# A nanobody against an archaeal dihydroneopterin aldolase

Target, dihydroneopterin aldolase from Archaea: MMSSTEKGESMLEDPLAVLLQRRGVTGVTTLALRDHVVEMELGILPEEQDRTQRIRFDVELHLIGAAAPAEDQIDQVLDYDFIIATIDAAAAGGRTNLLETVVADMLDTYMLPHEVEAASVTATKLDVYDGDAEVGCRMIRIRD

Starting nanobody, numbered sequentially along its chain: EVQLVESGGGLVQAGGSLRLSCVASGIISDSFSQAWYRQPPGNERDWVATILGDYKFYADSVKGRFTVSRDNAKNTLYLQMNSLEPEDTATYYCWDYYRRIWGQGTLVTVSS

The two are predicted to dock like this:
């Protein structure tokens, strides 16, 4: 994690980290995976049928309590493999899932460990347009 | 079409054990994220446990007593329930996160 909250310019660099700090949440470690591309069977458009398409995922998990092990699961460490395993499960979920539903389901999974205070998932379809635009979905979850 | 079918429920004395199974009927491949939920009588459905690859997550109320596992060759999700308490009485459902399908449930009754 690169904390940039002590710089004036950095207040906008990681809005979720700034929000957590303003809510009095301290000791946050951020795990980030960027530009992770997988092939998925997704979408309802005719040109999307009978093939996979490339989806780019960007994921951030904001963890608290990482310095102390969980009482019952000290061998289970949240790491980048957890981020990737969740993406792989989403990719294996079968055809016809809407991207927004996939992202919401991923956030449900990422928020299962109590250590995850907040999570952000951005999913971008890379093969929809002839290079003029990319479309995607970003969702953020914050623990209540 | 995939269906999820739970089994293994029944009546058990407090302190006892049960093993629940959830079998996927139909073609299902490479599903890594499945869960158990339970609905106590007169209450809403509560999360119990989730398995994602090698990761296993548990609700606080069942940690140390319940174990989730999966046999991918049999398309079967398991819930081993030990040290059962009357508050574990519920209908237990399996859930597939990314296919968003529920099983029909299996009733567990724990008598005191």
């Amino acid at each position: 994690m690169m904390s940039s909250t002590e710089k004036g310019e950095s207040m906008l660099e990681d809005p979720l980290a700034v929000l957590l700090q303003r809510r009095g949440v301290t000791g946050v470690t951020t795990l980030a995976l960027r530009d992770h591309v997988v092939e998925m069977e997704l979408g309802i458009l005719p040109e999307e049928q009978d093939r996979t398409q490339r989806i780019r995922f960007d994921v951030e998990l904001h963890l608290i309590g990482a310095a102390a092990p969980a009482e019952d699961q000290i061998d289970q460490v949240l790491d980048y493999d957890f981020i990737i395993a969740t993406i792989d499960a989403a990719a294996a979920g079968g055809r016809t899932n809407l991207l927004e539903t996939v992202v919401a389901d991923m956030l449900d999974t990422y928020m299962l460990p109590h250590e995850v205070e907040a999570a952000s998932v951005t999913a971008t379809k890379l093969d929809v347009y002839d290079g003029d635009a990319e479309v995607g979905c970003r969702m953020i979850r914050i623990r209540d | 079409e995939v269906q999820l079918v739970e089994s293994g429920g029944g009546l058990v004395q407090a302190g006892g054990s049960l093993r629940l199974s959830c079998v996927a009927s139909g073609i299902i491949s490479d599903s890594f994220s499945q869960a158990w939920y339970r609905q106590p009588p007169g209450n809403e459905r509560d999360w119990v446990a989730t398995i994602l690859g090698d990761y296993k997550f548990y609700a606080d109320s069942v940690k140390g007593r319940f174990t989730v596992s999966r046999d991918n060759a049999k398309n079967t999700l398991y819930l081993q329930m030990n040290s059962l308490e009357p508050e574990d009485t519920a209908t237990y459902y399996c859930w597939d996160y990314y296919r968003r399908i529920w099983g029909q449930g299996t009733l567990v009754t724990v008598s005191s």

All structures and binding effects described here were computed, and none was measured in a laboratory.

## CDR2 and the target's F82 helix

The first mutant was L52E+F57G. In CDR2, L52 had rested against target F82, A85 and T86, and F57 against target F82, L112 and P113. The pair was predicted to weaken binding greatly, leaving no reliable pose. Adding a charge and removing a ring probably suited this mostly nonpolar patch badly.

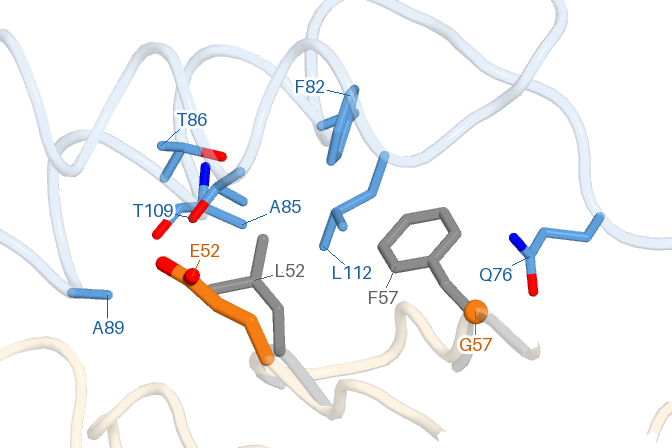
L52E+F57G laid onto the baseline's pose near target F82, A85 and L112, with old side chains gray, new ones orange and target residues blue. Here and below, any dashes link polar atoms that lie close in one sampled model; the text goes by what most predictions agree on, which may be fewer bonds.

L52M+R99Q changed the same leucine, along with a CDR3 arginine that had no lasting contact. This was a much poorer predicted binder, with no dependable placement. Methionine is nonpolar but longer and more flexible than leucine, so shape may have mattered, although R99Q could also have contributed.

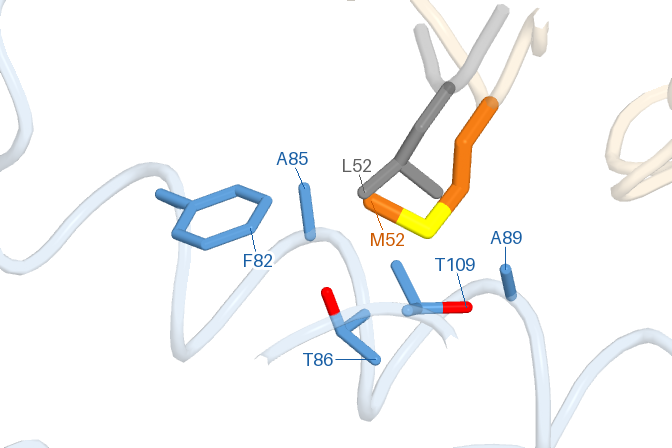
L52M beside target F82, A85 and T86.

D30K+S31N+L52V shortened that leucine and altered two CDR1 residues that had no steady partners. The mutant was predicted to strengthen binding and became the baseline. V52 kept only target A85, N31 reached target D88, and K30 remained free. A compact side chain may have seated better against the helix, but no change could be credited alone.

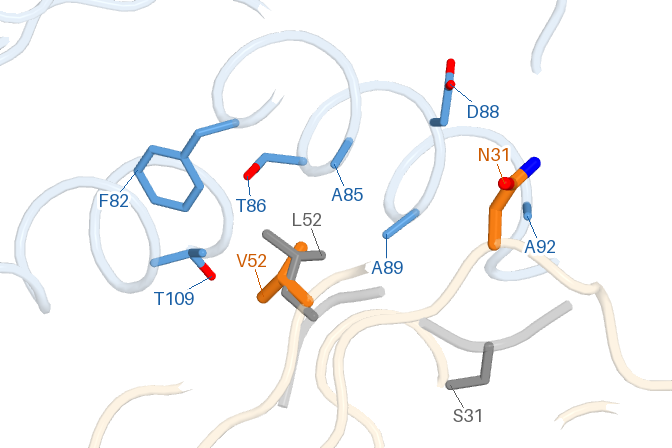
L52V+S31N near target A85, T86 and D88.

## The CDR3 edge and the target's D79 loop

In S29I+R99Y+R100K, the replaced S29 had grazed target A92. R99 had by now hydrogen-bonded to that alanine's backbone and touched target G93, while R100 had met target T101 and formed a salt bridge with D105. Binding was predicted to weaken sharply, and the pose became uncertain. Since lysine preserved the charge at 100, losing R99 was a plausible cause.

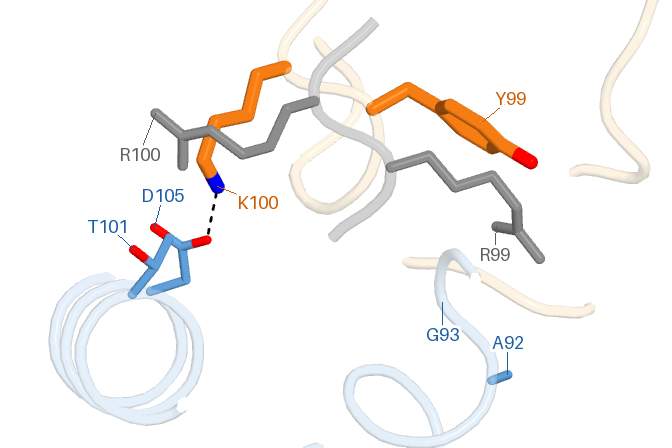
R100K+R99Y near target A92, G93 and D105.

Next came F32Y+Y55L. F32 had only brushed target A89, whereas Y55 had lain against target D81 and F82, hydrogen-bonding to D79 and the F82 backbone. The changes were predicted to destabilize the complex severely. No convincing pose emerged, perhaps because leucine offered neither a ring nor a hydroxyl.

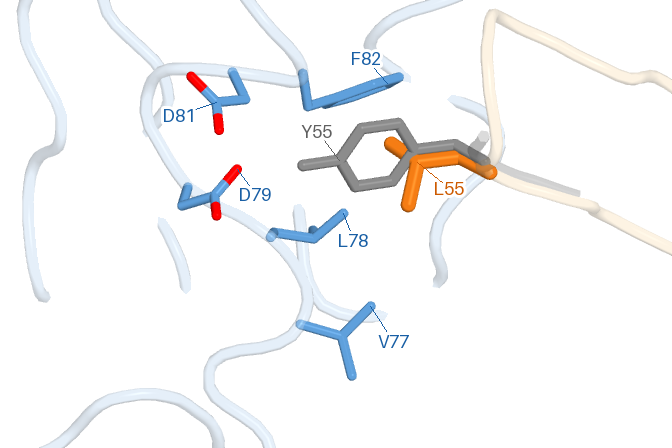
Y55L laid onto the baseline's pose beside target D79, D81 and F82.

F32D+R100A replaced the ring near target A89 and the arginine paired with target D105. The result was a far poorer predicted binder that could not be placed reliably. Removing a positive charge while adding a negative one probably worked against this acidic surface.

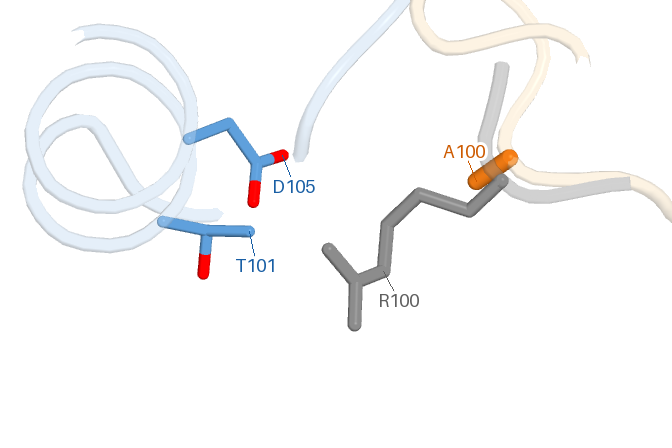
R100A laid onto the baseline's pose near target T101 and D105.

V52H+Y55W+Y98V altered the valine on target A85, the tyrosine bonded to target D79, and Y98, which had covered target A89, A90, D105 and M106. It was predicted to weaken binding substantially. H52 met target F82, T86 and T109, hydrogen-bonding to T86. However, W55 touched only target Q76 and F82, V98 only target G93, and N31 and R99 lost their contacts. These losses apparently outweighed the new bond.

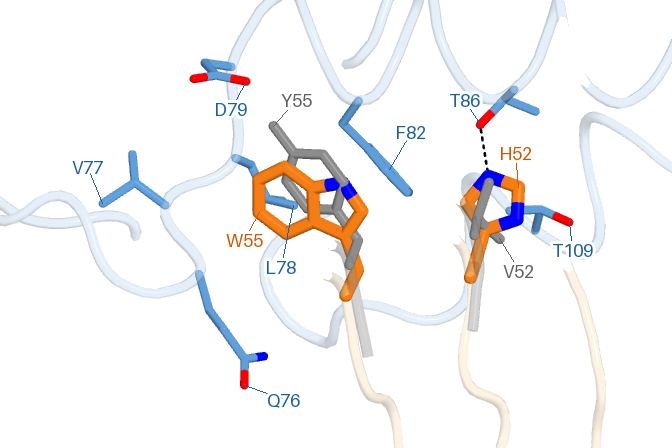
Y55W+V52H near target Q76, D79, F82 and T86.

S29I+Y98L+R99H again replaced the broadly packed Y98, together with the two residues beside target A92. A large destabilization of the complex was predicted, without a trustworthy pose. Leucine and histidine may have lacked the breadth and reach of the CDR3 residues they replaced.

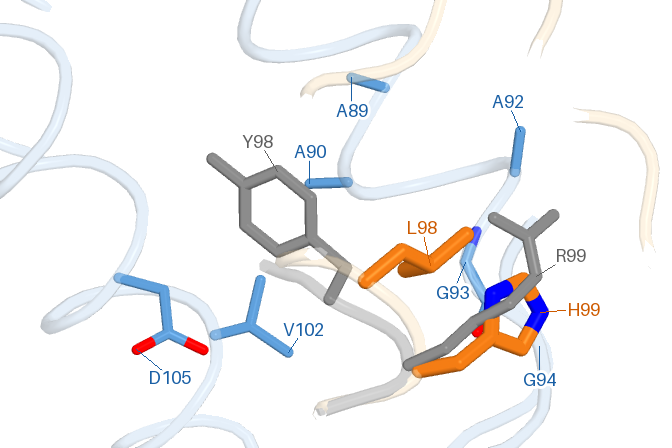
Y98L+R99H laid onto the baseline's pose near target A89, A92, G93 and D105.

Y55A+R99Q changed the hydrogen-bond partners of target D79 and A92. This mutant was a much poorer predicted binder and had no settled pose. Disturbing two separate attachment points at once was the likely cost.

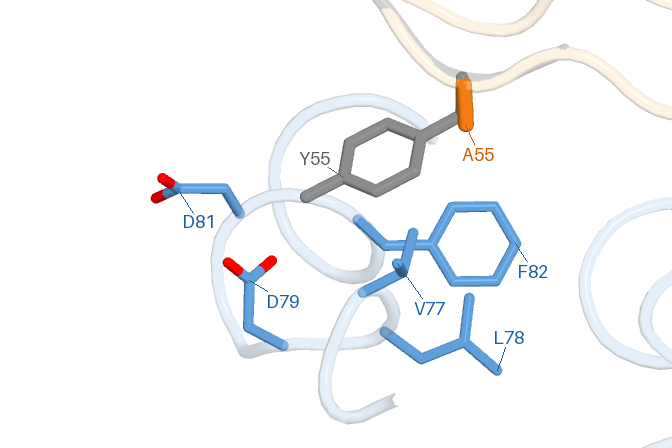
Y55A laid onto the baseline's pose beside target D79, D81 and F82.

## Around the target's F82, T109 and L112

F57I+Y97Q exchanged two aromatic residues. F57 had sat on target F82, L112 and P113, while Y97 had just skimmed target D105 and L112. The pair was predicted to stabilize the complex and was carried forward. I57 kept all three partners, and Q97 hydrogen-bonded to target T109 and the D105 backbone. Elsewhere, F32 gained target G93 and D60 touched target H114, though it also neared the like-charged E115. N31 left target D88, T50 loosened from target L112, and Y55 lost its bond to the target's F82 backbone. The glutamine's new bonds offered the likeliest explanation for the gain.

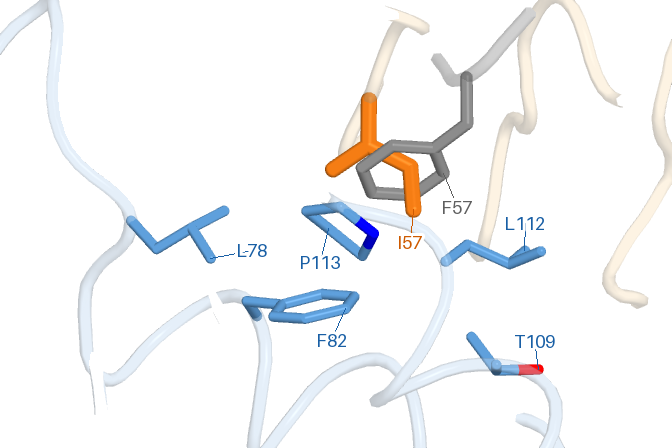
F57I beside target F82, L112 and P113.

In N31Y+T50L+Y55G, the old N31 had touched target A92 and T50 had grazed target L112. Y55 had packed against target D79, D81 and F82, bonding to both side chain and backbone of D79. Predicted binding weakened drastically, and no pose was dependable. Deleting the tyrosine side chain probably dominated, though the two bulkier substitutions could have added strain.

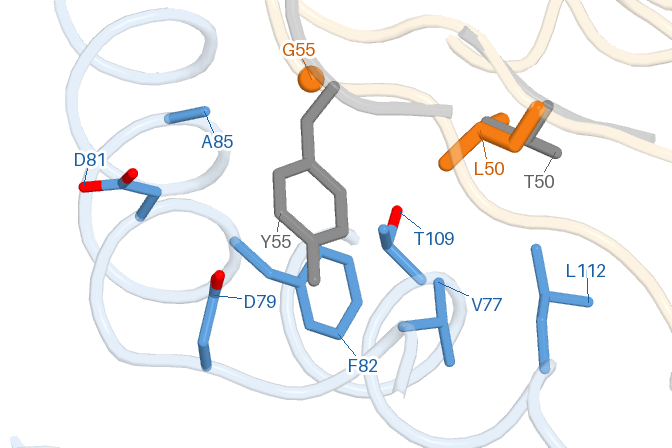
Y55G+T50L near target D79, F82 and L112.

S29E+Y55F+I57V changed the serine near target A92, the tyrosine bonded to target D79, and the isoleucine spanning target F82, L112 and P113. It was a far poorer predicted binder. E29 still only grazed its partner. F55 kept target D81 and F82 but lost D79, and V57 no longer reached target L112. T50 regained that leucine, while Y98 lost contacts with target G93 and G94. A missing hydroxyl and a shorter side chain may together have been enough.

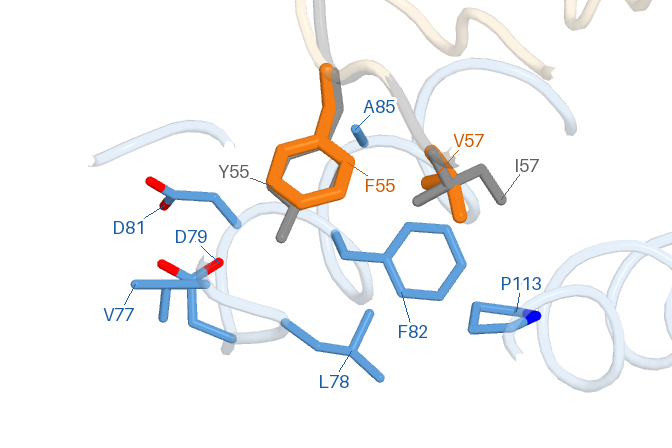
Y55F+I57V near target D79, F82 and P113.

## Along the target's A85 to G93 surface

S33V+G53L+R100K replaced a serine lightly touching target A89 and T109, a glycine with no steady contact, and the arginine paired with target D105. The mutant was a better predicted binder and became the baseline. L53 now covered target A85, D88 and A89, V33 remained marginal, and K100 kept the salt bridge. T50 packed against target L112 and Y55 gained target A85, although Y98 left target G93. Leucine probably helped by covering an unused stretch of helix. The result also suggested that R100K had not caused the earlier loss.

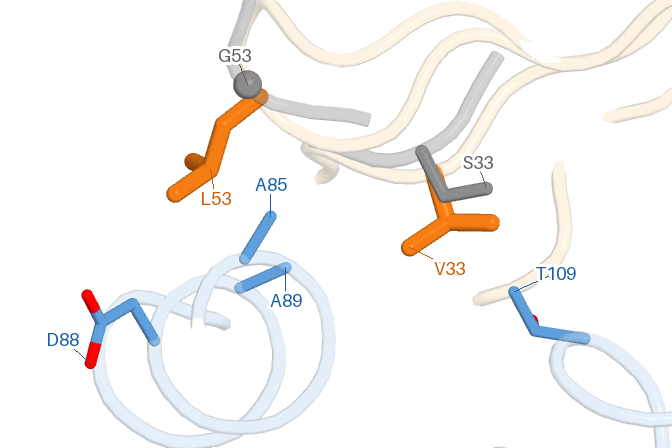
G53L+S33V near target A85, D88, A89 and T109.

V52D+I57V+K100Q altered the valine on target A85 and T86, the isoleucine reaching target L112, and the lysine paired with target D105. It was predicted to destabilize the complex strongly. D52 hydrogen-bonded to target T86, and Y55 gained a bond to the target's D79 backbone. Yet Q100 had no partner, V57 and T50 lost target L112, and F32 lost target A89 and A92. The new bonds probably could not repay a lost salt bridge, reduced packing and a partly buried charge.

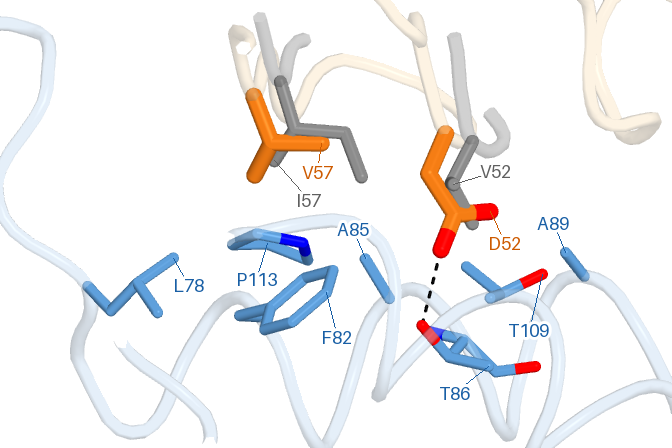
V52D+I57V near target F82, A85, T86 and P113.

F32Y+L53M changed the ring on target A89, A92 and G93 and the leucine on target A85, D88 and A89. Predicted binding was essentially unchanged, so the baseline stayed. Both new residues kept the same partners, suggesting that these sites accepted similar side chains. This also pointed to Y55L as the trouble in F32Y+Y55L.

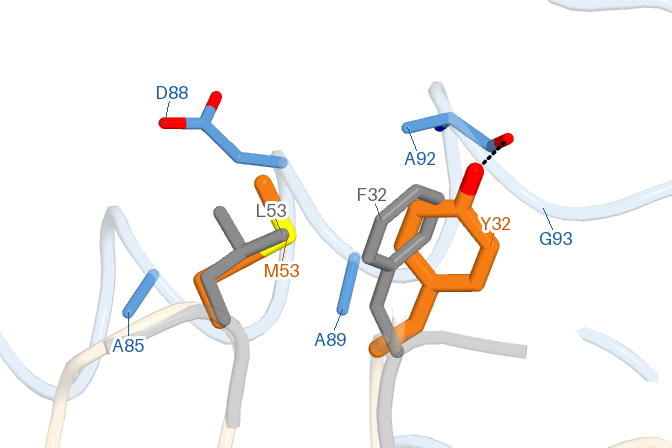
L53M+F32Y near target A85, D88, A89 and A92.

F32L+T50E+V52G replaced that same ring, the threonine on target L112, and the valine on target A85 and T86. The combination was predicted to weaken binding heavily and yielded no reliable pose. It likely left gaps along the helix while putting a charge against a leucine.

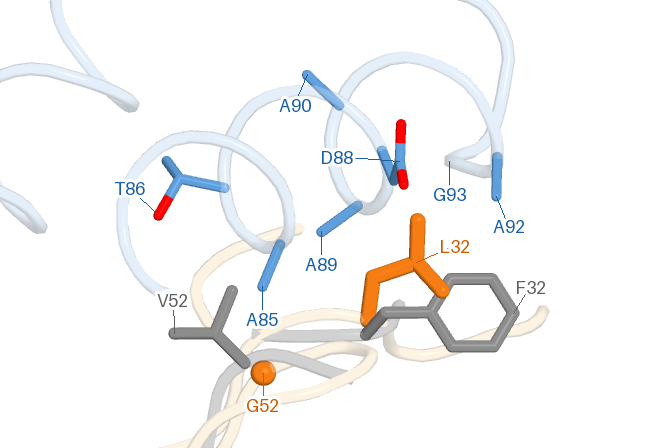
F32L+V52G laid onto the baseline's pose near target A85, T86, A89 and A92.

L53Y+Y55R+Y98I changed the leucine on target A85, D88 and A89 and the tyrosine bonded to target D79. It also replaced Y98, which had touched target G94 and bonded to the R95 backbone. This was a poorer predicted binder. Y53 kept its partners, and R55 formed a salt bridge with target D79 but lost F82. I98 touched only target G93, while K30 gained target A92. The salt bridge apparently did not make up for the two tyrosines.

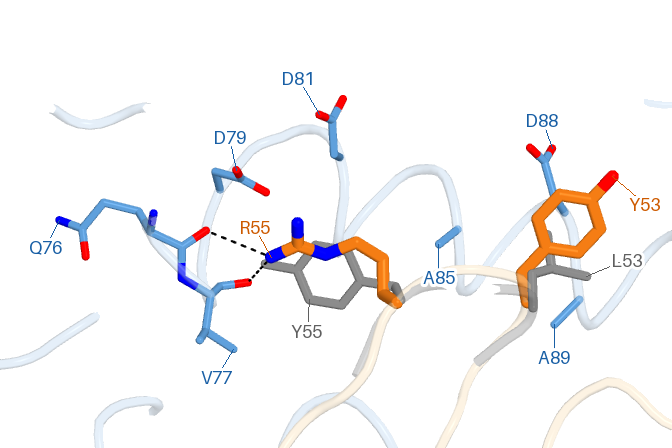
Y55R+L53Y near target D79, D81, A85 and D88.

## What the target wants

The best design carried D30K+S31N+S33V+L52V+G53L+F57I+Y97Q+R100K. It was a far better predicted binder than the start, with a confidently modelled interface.

Final nanobody: EVQLVESGGGLVQAGGSLRLSCVASGIISKNFVQAWYRQPPGNERDWVATIVLDYKIYADSVKGRFTVSRDNAKNTLYLQMNSLEPEDTATYYCWDQYRKIWGQGTLVTVSS

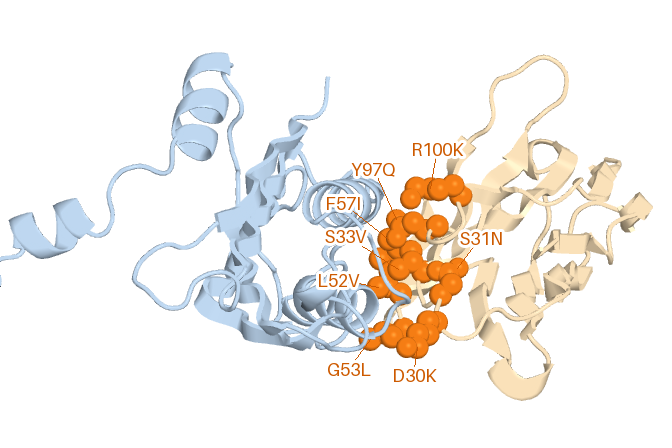
The final complex, with the target pale blue, the binder pale orange and side chains that differ from the start shown as orange spheres.

The predictions favored nonpolar coverage of the target's helices. Compact valine suited binder position 52, over target A85 and T86, and leucine or methionine suited 53, over target A85, D88 and A89. An aromatic ring at 32 covered target A89, A92 and G93. Isoleucine at 57 joined W47 and T50 around target L112.

They also favored specific polar partners: Y55 for target D79, with its ring on F82; Q97 for target T109 and the D105 backbone; and a positive residue at 100 for target D105. Framework K63 paired with target E115.

Every mutant that replaced binder Y55, Y98 or R99 was a poorer predicted binder, though R99 had no steady contact in the final model. The predictions likewise disfavored acids at 32, 50 or 52, side chains shorter than isoleucine at 57, and neutral residues at 100. Because all changes came in combinations, these preferences remained inferences.